Client: My target is protein-L-isoaspartate O-methyltransferase from Hyphomicrobiales, an enzyme that repairs damaged aspartyl residues in proteins.

Target sequence: MRAMVDFAVHRRKMIDSQLRTNDVTDLVIIAAFGAVAREDFVAPDRRELAYIDVEQPVPGGATRRVMLTPTVFAKLVQLAEPLSTDRVLVVGSATGYEAAVLSKIAGSVVALESDPALAASASQRLASFGNVVPVTGPLPGGWPDGAPYDVILVAGAVEAGLETLKGQLALDGRLAVIEGVGGAASAVVYTRGDAEVSARFGFNAASKVLPGFEKPKAFVF

Starting minibinder, 66 residues: DDLRSLAFERAFRELYERMMAQFDKSNKDSKKNGKDSSRSSRRARRRLKRAINQAIARLRRLLLRQ

What is the site like?

Consultant: It is mostly loops, where the target's acidic D26, E81, D172 and D194 lie among nonpolar residues such as L83 and L171. Target helices add R12, D16 and a hydrophobic patch at L27 and V28. The binder's arginine-rich second helix makes most of the contacts. All structures and binding changes here are computed predictions, not measurements.

Client: The first trial changes the binder's second helix with R42Y, R46K and R50W. R42 touches target L83, hydrogen-bonds to T85 and forms salt bridges with D86 and D150. R46 lies against target E81, L83 and R174, and R50 pairs with E81. What happens?

Consultant: The changes are expected to reduce affinity greatly. No reliable bound structure emerges, so new contacts are unknown. Removing positive charge beside acidic loops is a plausible cause.

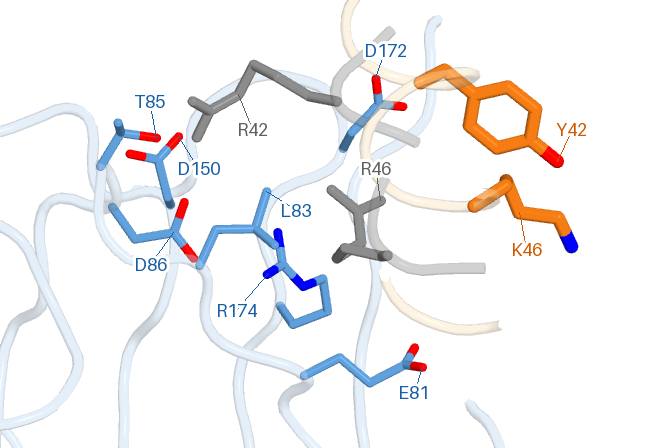
R46K and R42Y laid onto the earlier pose near target E81, L83, D86 and D150, with old side chains gray, new ones orange and target residues blue. In every panel, a dashed line is a polar contact in that particular model; a bond that most other predictions lack is treated as absent in the text.

Client: What about R43Q, R50S and R60Y? R43 and R50 pair with target D172 and E81 respectively, while R60 rests against the like-charged target R20.

Consultant: Affinity is expected to fall sharply, and the binder's placement is uncertain. Any relief of repulsion near R20 is probably outweighed by losing charges that face acids.

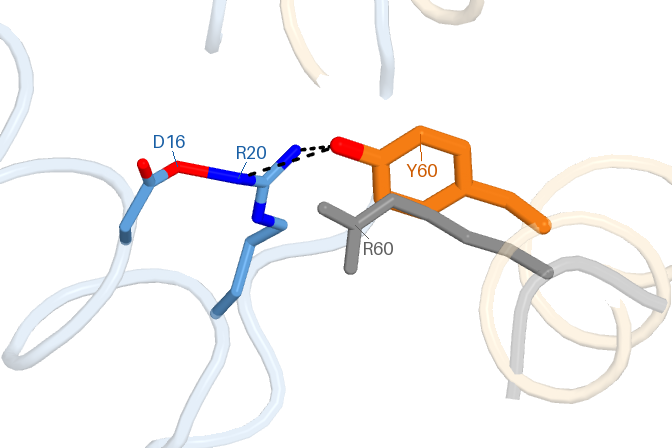
R60Y beside target D16 and R20.

Client: Suppose R60Y comes with R46V and K49F. R46 sits against target L83 and its neighbours, and K49 pairs with target D26 while hydrogen-bonding to the P82 backbone.

Consultant: That is also expected to reduce affinity greatly, with no dependable pose. Phenylalanine can make neither of the lysine's polar interactions, which may contribute.

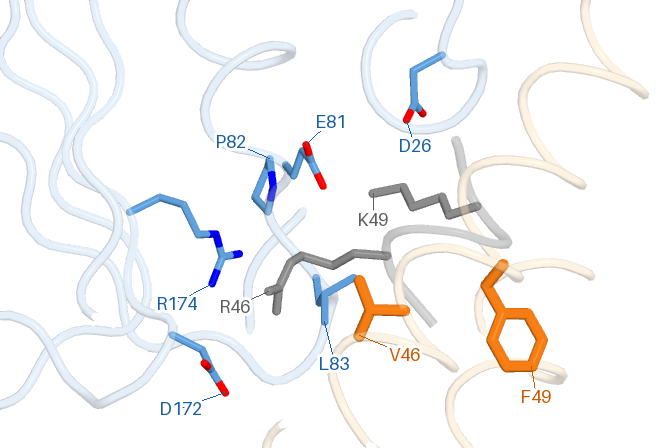
R46V and K49F near target D26, E81, P82 and L83.

Client: And Y16H, R46P and R50V? Y16, on the first helix, covers target L27 and V28, while both arginines meet target E81.

Consultant: A large loss of affinity is expected, so the start remains the running best. The contacts are unresolved, but proline could disrupt the second helix, and histidine offers the hydrophobic patch less surface.

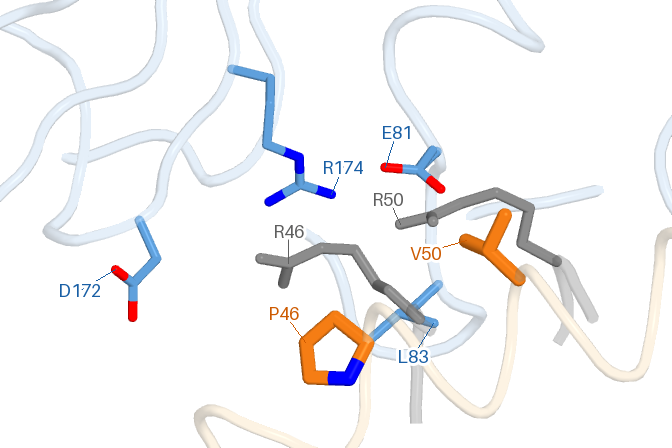
R46P and R50V overlaid on the earlier pose near target E81, L83 and R174.

Client: Next come E14A, R42K and L62E. Binder E14 and L62 have no stable target contacts, whereas R42 reaches target L83, T85, D86 and D150.

Consultant: This set is expected to enhance affinity, and it becomes the running best. K42 keeps the L83 contact but loses the hydrogen bond and salt bridges, while A14 and E62 make no lasting contact. The interface doesn't explain the gain, and no single change can take credit.

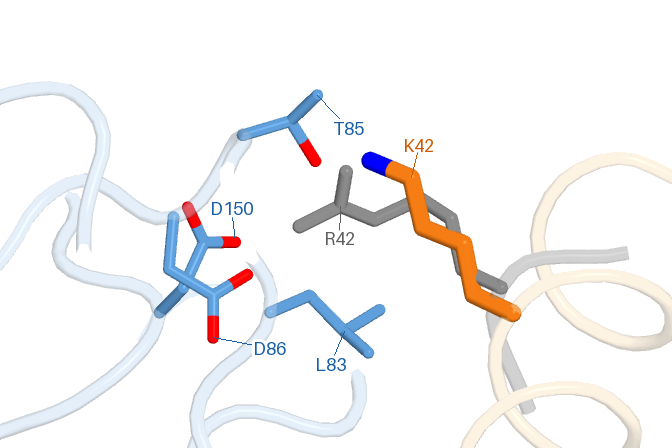
R42K with target L83, T85, D86 and D150.

Client: With those carried forward, what do R46E, Q54D and R60Y do? R46 adjoins target E81, Q54 grazes target T25, and R60 now pairs with target D16 as well as touching R20.

Consultant: They are expected to reduce affinity severely, leaving no trustworthy pose. I suspect that adding acids while removing arginines suits this largely acidic surface poorly.

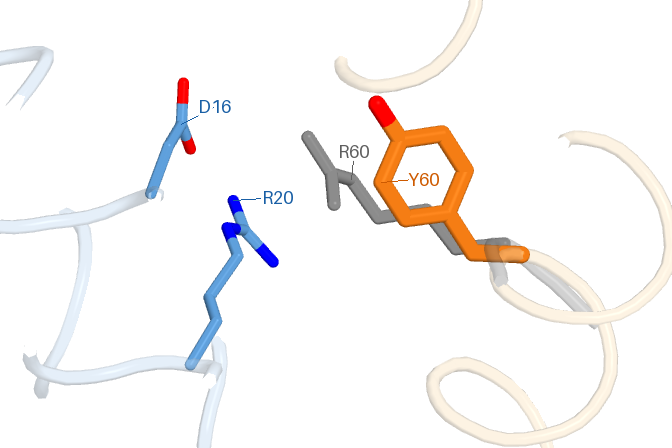
R60Y placed on the earlier pose beside target D16 and R20.

Client: How about D2L, E9D and R45E? On the first helix, D2 brushes target R12 and E9 pairs with target R20. On the second, R45 leans on target L83.

Consultant: Expected affinity is essentially unchanged, so these are not kept. L2 rests against R12, D9 pairs with both R12 and R20, and binder S5 gains a hydrogen bond to target D16. E45 still touches L83, suggesting that position 45 needs no positive charge, although opposing effects could be cancelling.

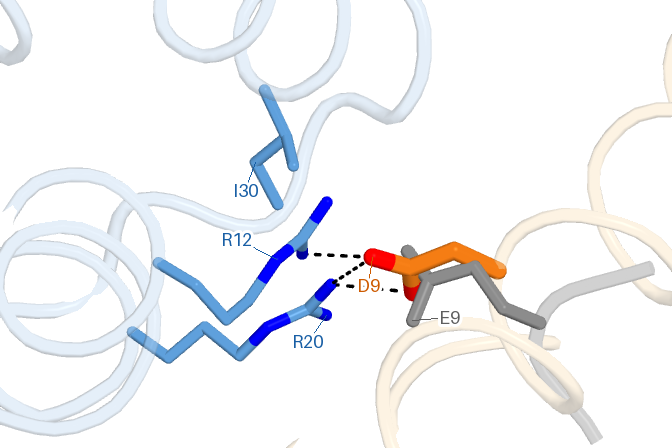
E9D among target R12, R20 and I30.

Client: Then R39K, K42P and R46T? R39 lies against target L171 and bridges to D172 and D194, while K42 and R46 both touch target L83.

Consultant: Expect a steep reduction in affinity. The bound arrangement is unclear, but proline lacks the backbone hydrogen a helix uses for bonding, so it may distort this contact-rich stretch.

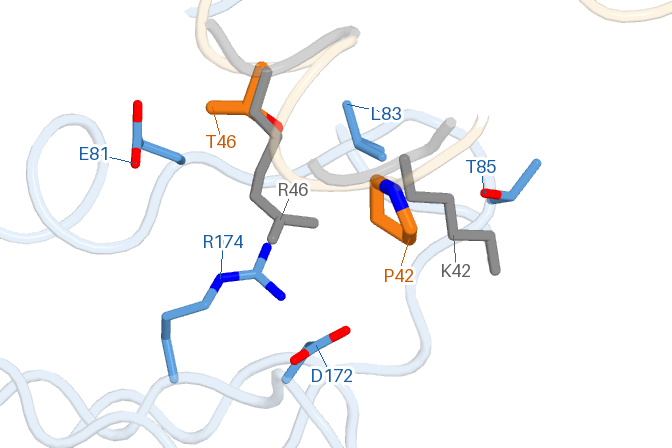
R46T and K42P laid onto the earlier pose near target E81, L83 and T85.

Client: What of D2E, L6R and R50S? D2 skims target R12, L6 rests on it, and R50 pairs with target E81.

Consultant: These are expected to reduce affinity, though less drastically. E2 gains a salt bridge to R12, but R6 puts a positive charge beside that same arginine, and S50 has no stable partner. Repulsion at 6, lost charge at 50, or both may outweigh the new pair.

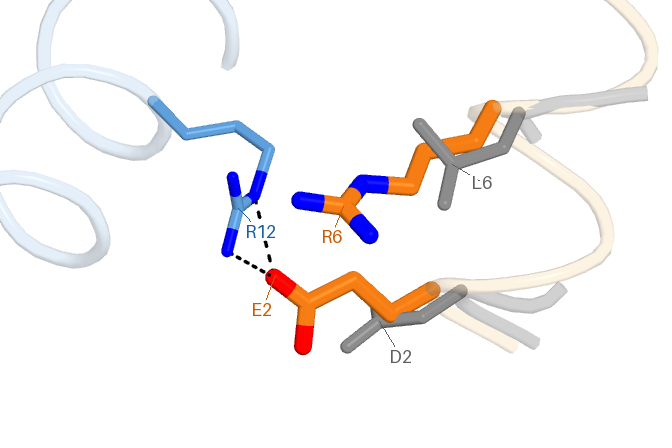
D2E and L6R beside target R12.

Client: Consider Y16R, R39D and R46A. Y16 covers target L27 and V28, R39 pairs with target D172 and D194, and R46 meets target E81, L83 and R174.

Consultant: Much lower affinity is expected, and no pose is convincing. Each change is suspect: a charge at a hydrophobic patch, an acid facing acids, and a long contacting side chain cut to a methyl group.

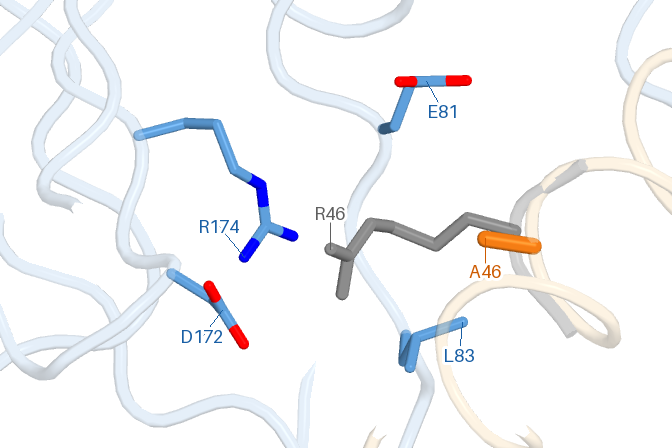
R46A overlaid on the earlier pose near target E81, L83 and R174.

Client: And R43L, R45K and A57L? R43 pairs with target D172, R45 touches target L83, and A57 sits against target T25.

Consultant: Together they are expected to reduce affinity greatly. Without a reliable structure, I can only infer that leucine forfeits the salt bridge at 43 and might crowd T25 at 57.

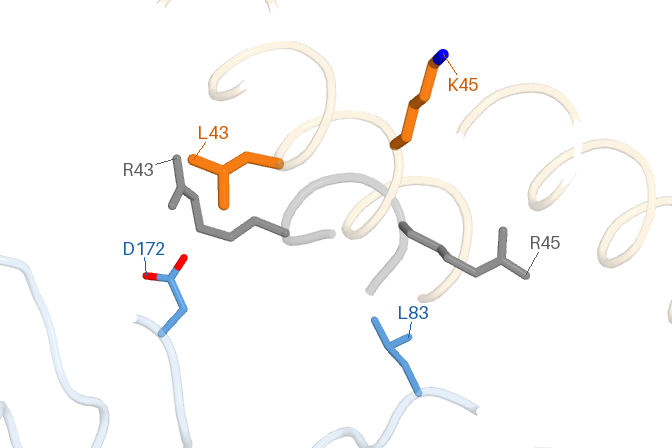
R43L and R45K placed on the earlier pose by target L83 and D172.

Client: What happens with R13N, R39L and R43W? R13 lightly contacts target L27 and A31. R39 and R43 share target D172, with R39 also reaching L171 and D194.

Consultant: Expected affinity drops a long way. N13 grazes L27, L39 keeps the L171 contact without the salt bridges, and W43 hardly reaches D172. Binder R46 picks up salt bridges to target E81 and D172, apparently without compensating. Nonpolar contact alone seems insufficient around these acids.

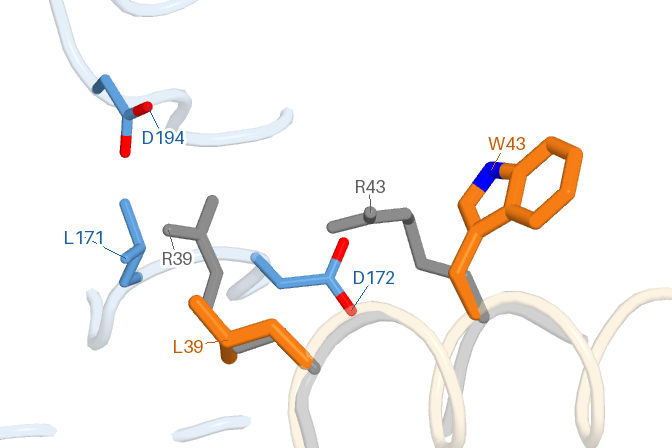
R39L and R43W with target L171, D172 and D194.

Client: How do R39Y, R43M and K49V fare? The arginines pair with those same acids, and K49 engages target D26 and the P82 backbone.

Consultant: They are expected to reduce affinity sharply, and the binder cannot be placed with confidence. None of the replacements can form a salt bridge, which likely matters at both acidic patches.

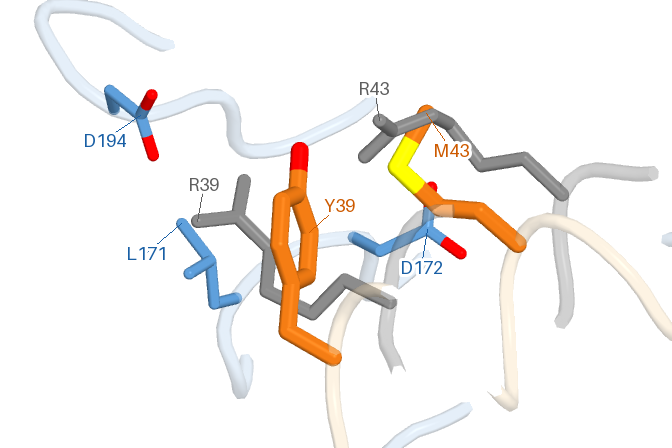
R39Y and R43M near target L171, D172 and D194.

Client: Take L6I, R50H and Q54R. L6 contacts target R12, R50 pairs with target E81, and Q54 just reaches target T25.

Consultant: A large reduction in affinity is expected, with the pose unresolved. Histidine is mostly neutral, so lost charge at 50 may contribute, but the contacts don't account for the size of the drop.

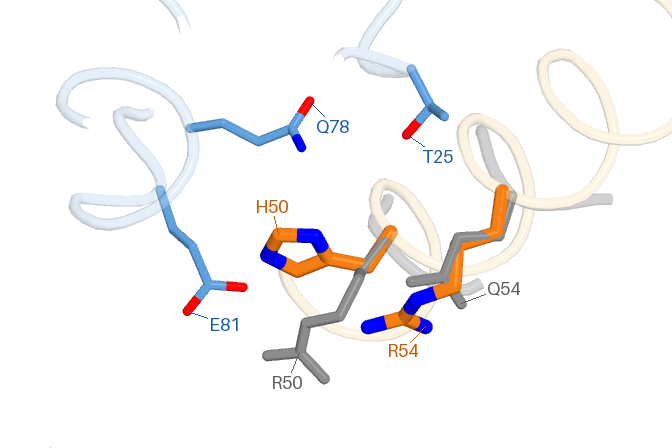
R50H and Q54R laid onto the earlier pose near target T25, Q78 and E81.

Client: What about E9F, R46K and R60V? E9 pairs with target R20, R46 lies against target E81, L83 and R174, and R60 pairs with target D16.

Consultant: This combination is expected to reduce affinity heavily and gives no clear pose. Positions 9 and 60 can no longer form their salt bridges, a likely cost. Lysine keeps the charge at 46, but may not reproduce arginine's broad contact surface.

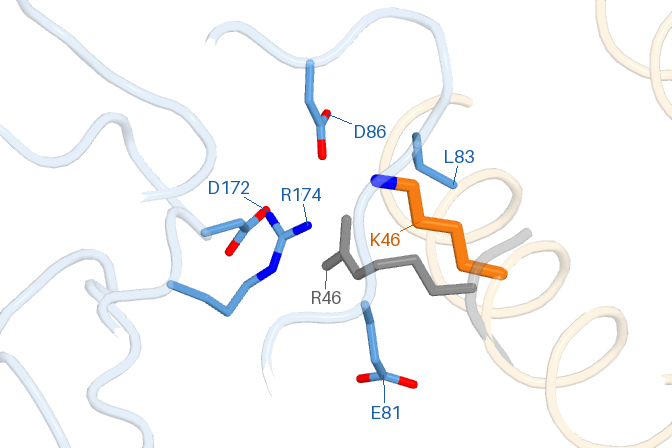
R46K overlaid on the earlier pose among target E81, L83, D172 and R174.

Client: And R39E, R45Q and R60E? R39 bridges to target D172 and D194, R45 touches target L83, and R60 pairs with target D16 beside R20.

Consultant: Affinity is expected to be far lower. There is no dependable structure, but both charge reversals would put glutamate opposite aspartate, plausibly turning attraction into repulsion.

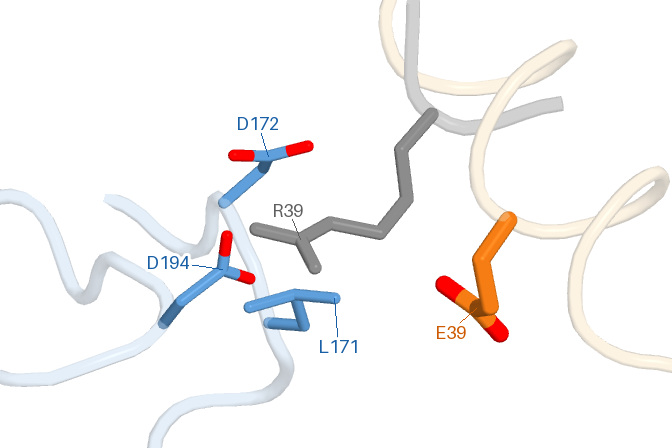
R39E beside target L171, D172 and D194.

Client: How about S5K, E9D and R50K? In the running best, S5 hydrogen-bonds to target R12, E9 pairs with target R20, and R50 with target E81.

Consultant: These are expected to enhance affinity, giving a new running best. K5 only brushes target D16, D9 keeps the R20 salt bridge while approaching the like-charged D16, and K50 has no persistent contact. Those contacts don't explain the improvement. The E81 salt bridge appears dispensable, though positive charge at 50 may still help, since every trial removing it fares worse.

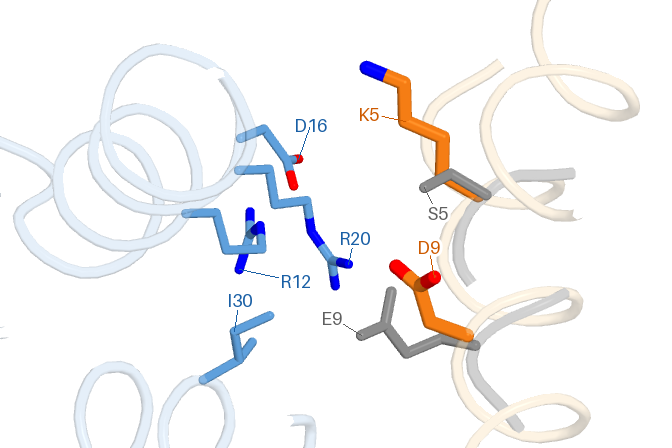
E9D and S5K near target R12, D16 and R20.

Client: Which design is best overall?

Consultant: That one, combining E14A, R42K and L62E with S5K, E9D and R50K. Together they are expected to enhance affinity greatly over the start, and the interface is confidently predicted.

Final sequence: DDLRKLAFDRAFRALYERMMAQFDKSNKDSKKNGKDSSRSSKRARRRLKKAINQAIARLRRELLRQ

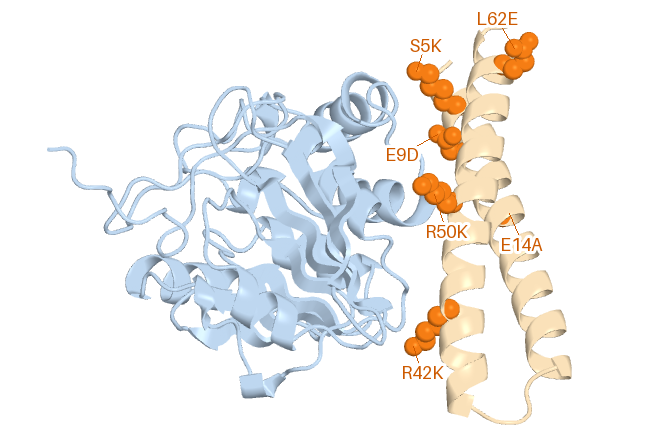
The whole final complex, with the target pale blue, the binder pale orange and side chains that differ from the start as orange spheres.

Client: So what does this target want from a binder?

Consultant: The predictions favor a helix presenting long, positive side chains to the acidic loops. Binder R39 and R43 meet target D172, with R39 also reaching D194, and binder K49 meets target D26 and the P82 backbone. They also favor keeping binder R46 against target E81 and L83, and binder R60 by target D16, even though each has a target arginine nearby. Since changes always come in groups, these individual roles are inferences.

The best model also retains binder Y16 and I56 on target L27, N53 hydrogen-bonded to that residue's backbone, and the small A57 against target T25, though N53 and I56 are never varied. Binder position 9 suits an acid facing target R20, and lysine is accommodated at 42 and 50. The predictions argue against prolines in the second helix, acidic or uncharged replacements at 39, 43, 46 and 60, nonpolar ones at 49, and giving up the positive charge at 50.